# Side-chain swaps in a minibinder against a Nitrososphaerota protein

The starting design is an 82-residue minibinder, modelled against a polymerase/histidinol phosphatase N-terminal domain-containing protein from Nitrososphaerota.

Target sequence: MDDLQTELHCHNEFSNFQLGIKETPYDCGITIQEQLEQAYKTGLDAFFITNHNTLDGYKQLLDYKENHEKFKNIKIYPGEEVTTDQGIHVLTYGITETIRSGQSFEEILDMVKSQDAISCAPHPFALK

Starting binder: MEEEILYEVVSKNGGFVRFFREDGEIYILTRKNKNKPPEVGALYGSEKAFLRFASIVLRNRKNAEPKKPLPPELSKEELDKF

The binder's fourth strand pairs with the target's strand at S119 and A121. Its first helix rests on target L8, F48, Y77, Y93 and I118, while its tail reaches target Y58 and K59.

All structures and outcomes here are computed predictions, with no laboratory measurement behind them. Each variant is built on the running best, initially the starting design, and compared with it. Residues belong to the binder unless marked as the target's.

## 1. V9E, S46Q, F50A, E73Q

V9 grazes target L4, F50 grazes target I118, and S46 hydrogen-bonds to target D116. Loop residue E73 lies against target L62 and K75 and forms a salt bridge with target K65.

Evaluated computationally, these swaps hurt binding greatly. The binder shifts, Q46 moves to target K113, and E9 and Q73 hold no steady contact. The lost polar links may matter, but no swap can be singled out.

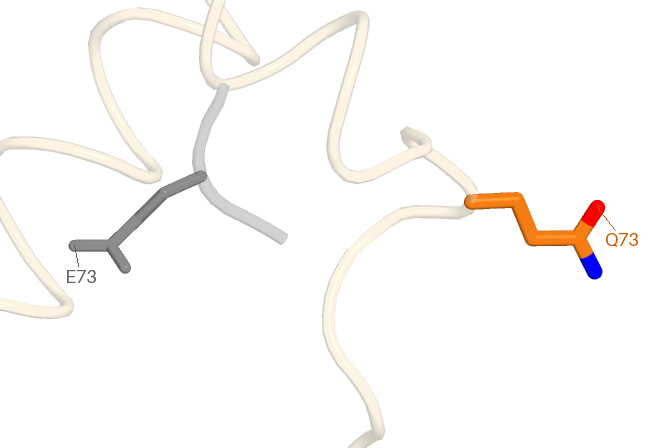
E73Q, with the old binder overlaid on the new pose, in the close-up colours of gray for old side chains, orange for new and blue for target residues, though none is near enough to draw here. Throughout, dashed lines are the polar contacts of just the one model drawn; the text goes by what most predictions agree on, which may be fewer bonds.

## 2. R31M, P71R, E73G, L74F

R31 brushes target L4. In the tail, the P71 backbone bonds to target Y77, E73 bridges to target K65, and L74 rests on target Y58 and T96.

With these swaps engineered in, the target is expected to find an essentially unchanged partner. All four positions disengage as the pose shifts, while F82 gains target F48 and Y93. The E73 salt bridge thus seems dispensable, and its loss alone is unlikely to explain variant 1.

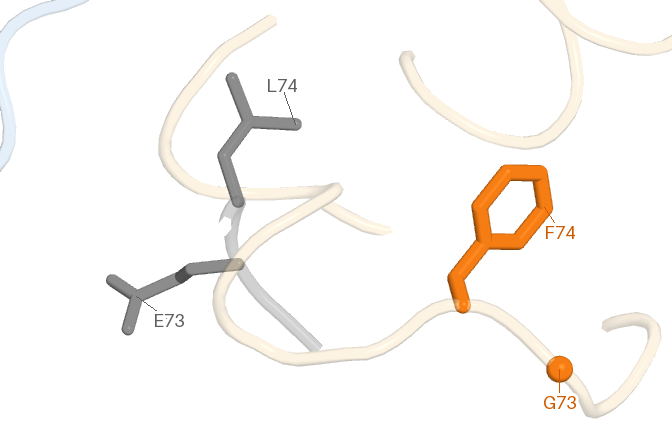
E73G and L74F, with the old binder overlaid on the new pose and no target residue in drawing range.

## 3. N13T, G45I, F53I, F82E

N13 lightly meets target D2 and D3, and G45 skims target A117 and I118. Helix residue F53 sits among target L8, F48, Y93 and I118; terminal F82 contacts target L55, Y58, K59, P78 and T96.

Following these swaps, predicted binding is sharply reduced. No reliable placement emerges, so new contacts cannot be read. Removing both aromatic rings and enlarging the glycine are plausible contributors.

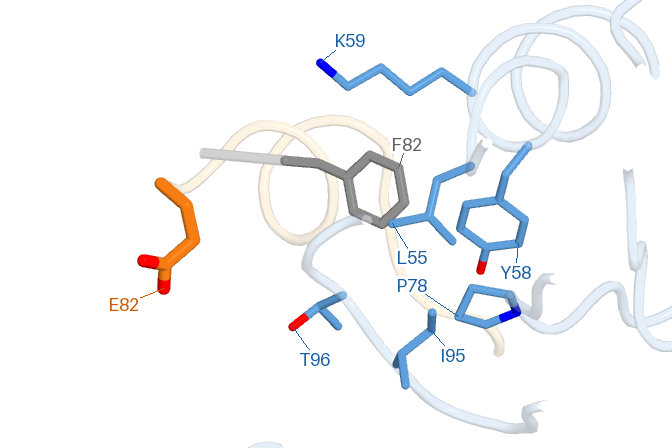
F82E, overlaid on the earlier pose, with target L55, Y58, K59, P78, I95 and T96.

## 4. F16M, V40I, K48W, N60K

All four old residues are marginal: F16 is near target L4, V40 near target A121 and P122, K48 near target D116, and N60 near target D3 and Q5.

Once these swaps are made, the modelled binder holds the target about as before. I40 reaches target H123, and K60 meets target D45 but also approaches the like-charged target K75. The helix loses contacts with target Q5, T6 and L8, so gains and losses may cancel.

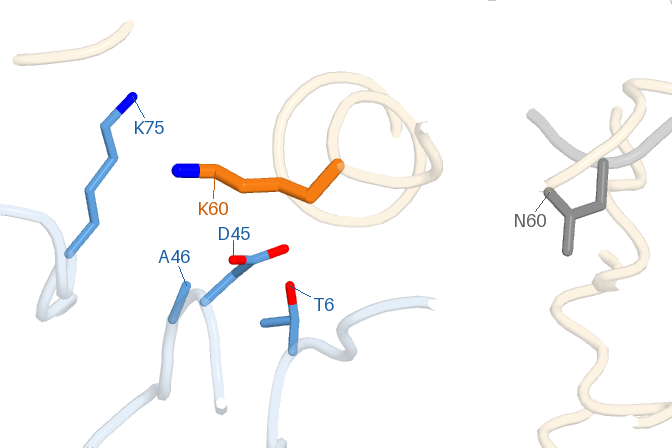
N60K, with the old binder overlaid on the new pose, near target T6, D45, A46 and K75.

## 5. F50N, K67I

F50 lies at the edge of target I118. Loop residue K67 hydrogen-bonds to target Q5 and pairs with the charge of target D45.

This variant is predicted to bind much like the running best. N50 settles against target I118 and I67 disengages. In the shifted pose, V40 gains a backbone bond to target H123, perhaps offsetting the lost charge pairing.

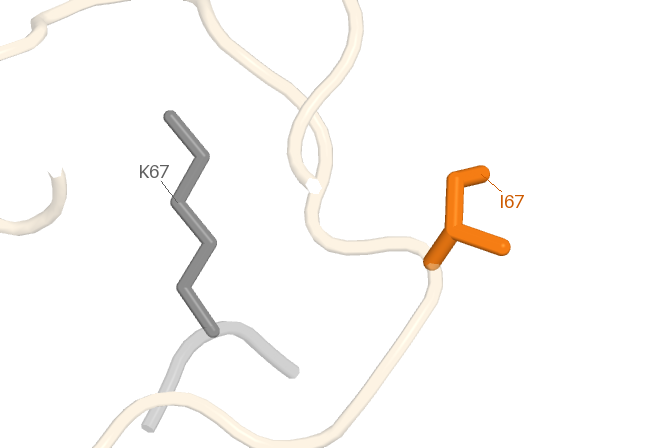
K67I, with the old binder overlaid on the new pose and no target residue close enough to show.

## 6. V17P, Y27K, I56V, K67R

V17 rests on target L4, and Y27 has no stable contact. I56 lies against target F48 and Y77, with a backbone bond to target T6; K67 engages target Q5 and D45.

In the computed evaluation, these swaps hurt binding. V56 keeps the same partners and R67 still bridges to target D45, but P17 loses target L4. Proline has no backbone amide hydrogen and may disturb the second strand, though its effect is not isolated.

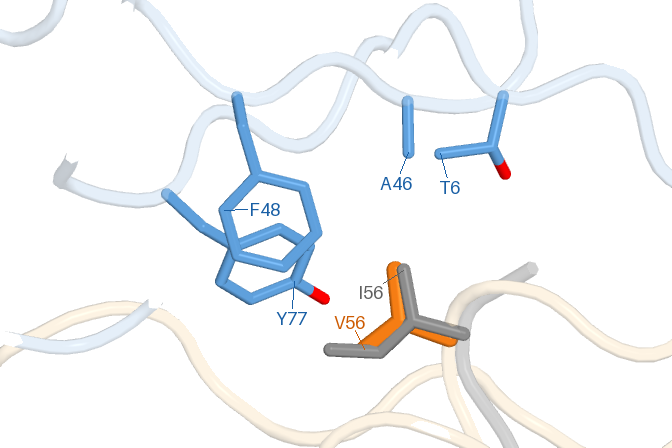
I56V beside target T6, A46, F48 and Y77.

## 7. F50M, R61Q

F50 only skims target I118, and R61, in the loop after the first helix, has no lasting contact.

If these swaps are introduced, the target is predicted to find a tighter partner. Both are carried forward into a new running best. M50 contacts target I118, while Q61 rests on target L4 and hydrogen-bonds to target T6 and the target Q5 backbone. The pose shifts, bringing V40 onto target H123 and P124 and Y27 onto target F125. Glutamine can both donate and accept hydrogen bonds, which may suit this exposed backbone, but the credit cannot be divided.

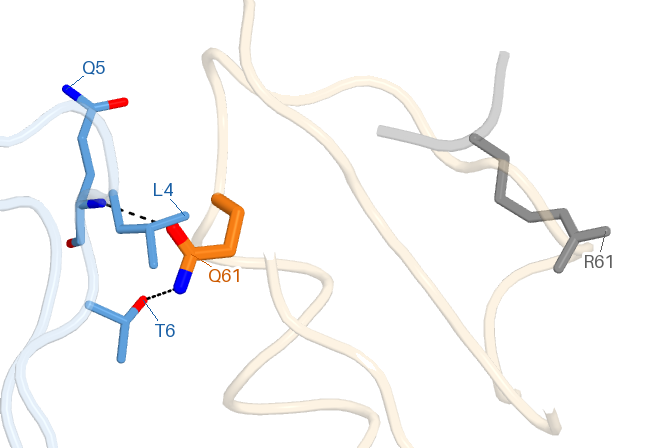
R61Q, with the old binder overlaid on the new pose, beside target L4, Q5 and T6.

## 8. S11N, V17M

These strand residues face the target's N-terminus, with S11 on target D3 and V17 on target L4.

After both swaps, modelled binding is reduced. N11 moves to target D2, and M17 keeps target L4. N13 loses its hold on target D3, and the backbone bond from V40 to target H123 disappears. The larger side chains may displace the target's N-terminal segment.

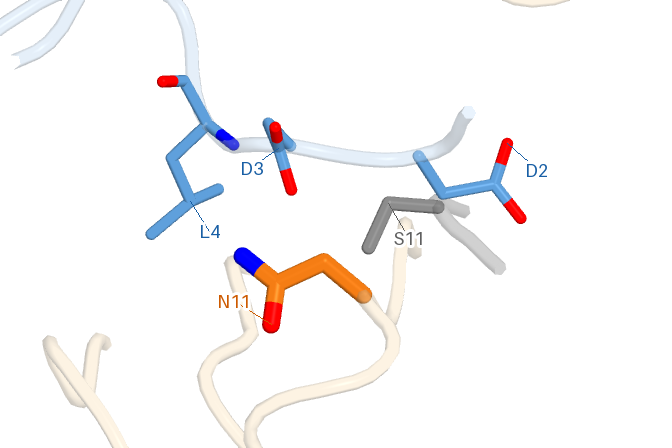
S11N beside target D2, D3 and L4.

## 9. N13D, K36Q, F53S, F82I

N13 lies against target D3 and bonds to it through the backbone, while K36 is unengaged. F53 occupies its hydrophobic patch, and F82 now contacts target Y77, P78 and G94.

With this set in place, the binder is expected to bind far more loosely. The pose shifts, S53 retains only target I118, and I82 moves toward target Y58 and K59. Neither D13 nor Q36 engages. Serine probably leaves the patch underfilled, and aspartate may be repelled by the target's acidic N-terminus.

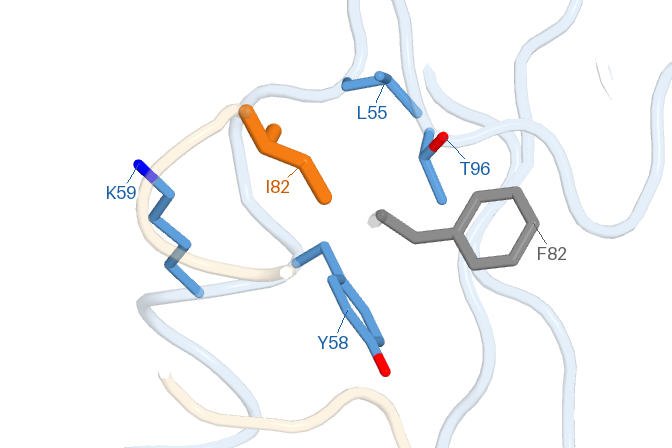
F82I, with the old binder overlaid on the new pose, among target L55, Y58, K59 and T96.

## 10. N13K, E22I, E25I, M50F

N13 contacts target D3 and M50 contacts target I118. On the sheet, E22 grazes target F125 and E25 has no steady partner.

This variant is a stronger predicted binder than the running best and replaces it, with all four swaps carried forward. K13 preserves the contacts with target D3, neither isoleucine engages, and the restored F50 only brushes target I118. K36 gains a salt bridge to target D2, and L43 gains target I118. Adding a lysine and removing two glutamates may suit the acidic target surface, although no swap is tested alone.

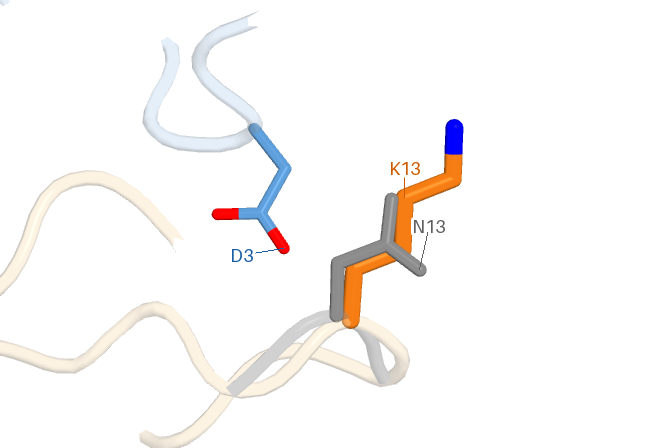
N13K beside target D3.

## 11. A42G, L43K

Both positions lie in the fourth strand. A42 pairs with the target A121 backbone and touches target P124; L43 covers target I118 and C120.

Computed binding suffers greatly from this pair. G42 keeps the backbone bond but loses target P124, and K43 loses target C120. Glycine may loosen the strand, while lysine brings a charge to a nonpolar surface.

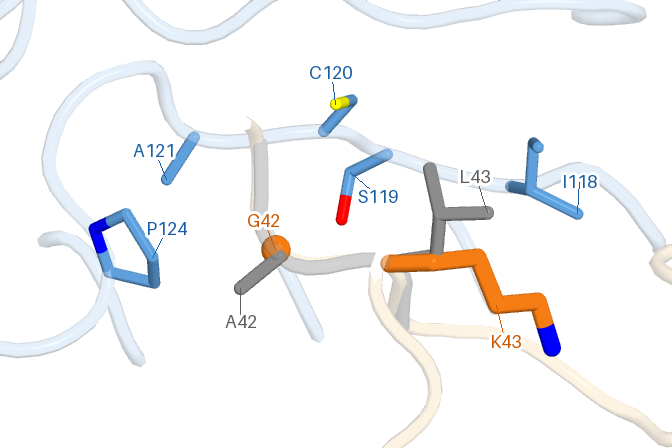
A42G and L43K along target I118, S119, C120, A121 and P124.

## 12. G45F, N63K

G45, just past the fourth strand, skims target A117 and I118. Loop residue N63 rests on target Q5 and makes a backbone bond to it.

Given these swaps, the target is expected to find a much looser partner. F45 meets target I118, K63 disengages, and the shifted pose loses hydrogen bonds to target D3. As in variant 3, bulk at position 45 accompanies a large drop, suggesting that this turn needs glycine's small size or flexibility.

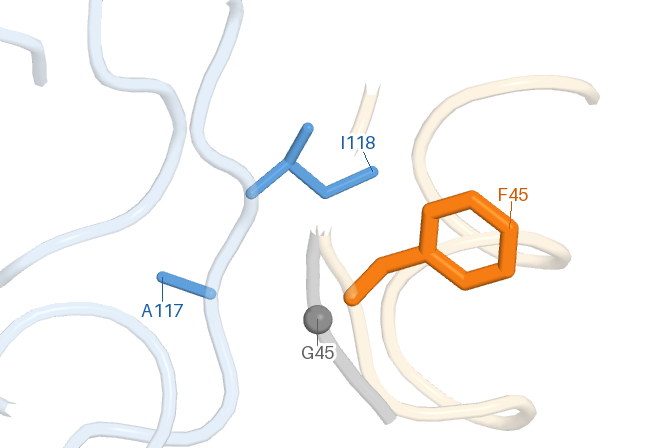
G45F beside target A117 and I118.

## 13. K36R, L43N

K36 forms a salt bridge with target D2, and L43 lies across target I118 and C120.

Following these swaps, predicted binding falls. R36 preserves the bridge, whereas N43 loses target C120, as K43 does in variant 11. A polar side chain on this nonpolar strand face is the likelier cause.

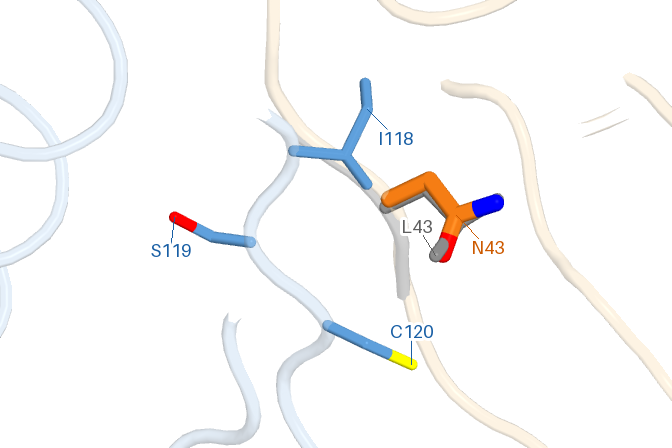
L43N beside target I118, S119 and C120.

## 14. K36I, Y44F

K36 pairs with target D2. Y44 rests on target F105 and L109, and its backbone bonds to that of target S119.

Once these swaps are made, the binder is predicted to bind about as before. F44 retains those contacts, while I36 has no steady partner. Neither the tyrosine hydroxyl nor this salt bridge appears essential.

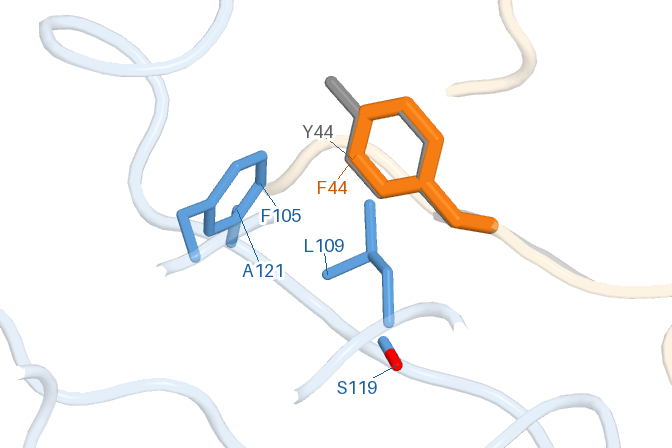
Y44F among target F105, L109, S119 and A121.

## 15. F16M, A42P, Y44P, F50W

F16 and F50 lightly touch target L4 and I118, respectively. A42 and Y44 pair with target A121 and S119, and the Y44 ring meets target F105 and L109.

This variant is a far weaker predicted binder than the running best. M16 stays marginal and W50 contacts target I118. Both prolines keep a backbone bond, but P44 loses target F105, V40 unpairs from target H123, and Y27 leaves target P124 and F125. Two prolines probably distort the pairing strand.

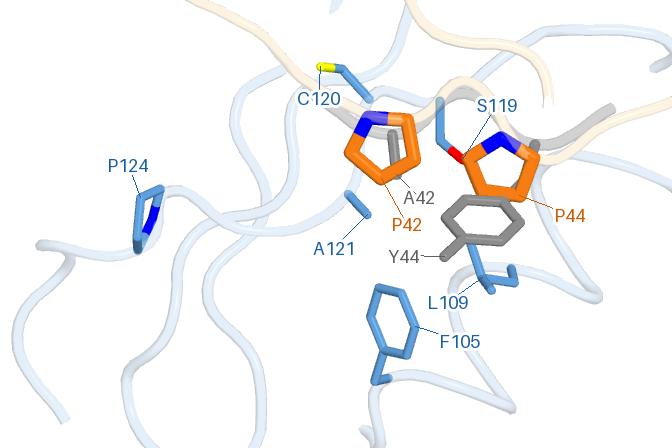
A42P and Y44P with target F105, L109, S119, C120, A121 and P124.

## 16. K13S, Y44F, F50Y, F53I

K13 holds target D3, Y44 covers target F105 and L109, and F50 grazes target I118. F53 spans target L8, F48, Y93 and I118.

In the modelled comparison, these swaps hurt binding. S13 hydrogen-bonds to target D2 and D3, and Y50 remains peripheral, but F44 loses target F105 and I53 no longer reaches target L8. Since Y44F is tolerated in variant 14, the smaller side chain at 53 and the lost positive charge at 13 are likelier contributors.

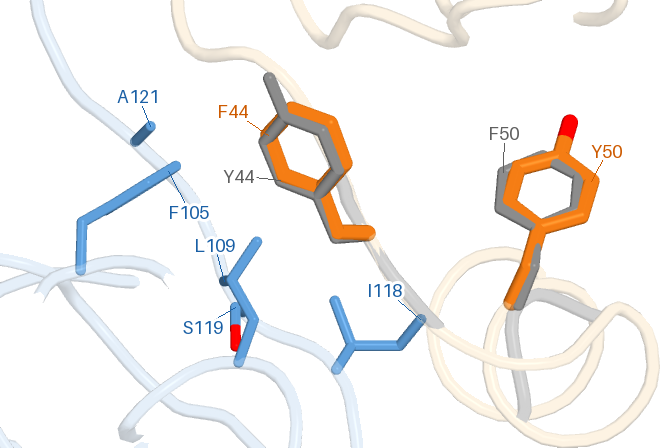
Y44F and F50Y near target F105, L109, I118, S119 and A121.

## 17. L43F, F50M

L43 sits on target I118 and C120, with F50 at the margin of target I118.

With both swaps engineered in, the target is expected to find a looser partner. F43 adds target Y93 and M50 contacts target I118, yet Y44 loses target F105, V57 loses target L8, and K62 loses its backbone bond to target Q5. Because F50M is part of the predicted gain in variant 7, crowding by F43 is the more plausible explanation.

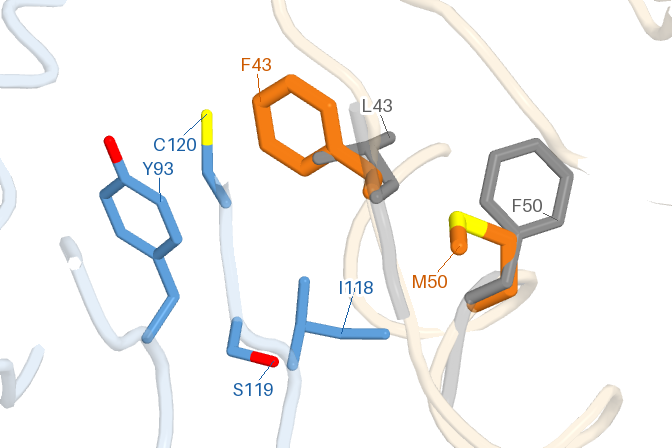
L43F and F50M near target Y93, I118, S119 and C120.

## The overall best and what the target favors

Variant 10 is the overall best. It differs from the start by N13K, E22I, E25I and R61Q, and is predicted to bind better, with a confidently modelled interface.

Final binder: MEEEILYEVVSKKGGFVRFFRIDGIIYILTRKNKNKPPEVGALYGSEKAFLRFASIVLRNQKNAEPKKPLPPELSKEELDKF

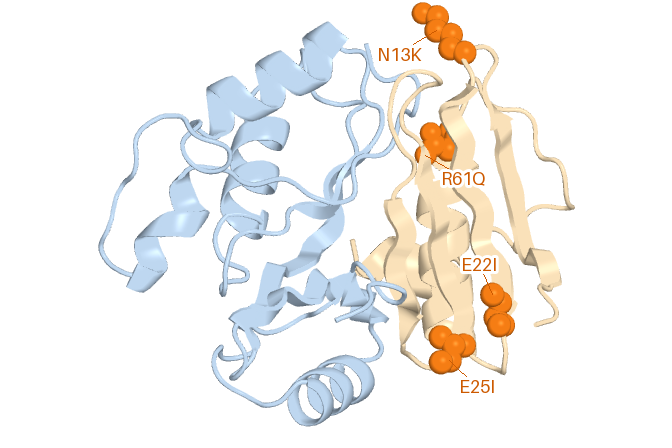
The final complex, with the target pale blue, the binder pale orange and side chains that differ from the start as orange spheres.

The predictions favor an intact binder strand in which V40, A42 and Y44 pair with target H123, A121 and S119. They favor leucine at 43 over polar or bulkier replacements, an aromatic ring at 44 against target F105 and L109, and glycine at 45. On the helix, they favor phenylalanine at 53, reaching target L8, F48, Y93 and I118, with I56 and V57 alongside. F82 is also worth keeping, while position 50 shows no consistent preference.

Around the target's N-terminus, the favored arrangement combines compact S11 and V17, positive K13 and K32 near the acidic residues, and hydrogen bonds from Q61, K62 and N63 to target Q5. Individual salt bridges at 36, 67 and 73 appear expendable.

Most of these preferences are inferred from combined swaps. With that caution, the predictions argue against proline in the binder's strands, polar residues at 43, bulk at 45, a smaller side chain at 53, and added negative charge facing target D2 and D3.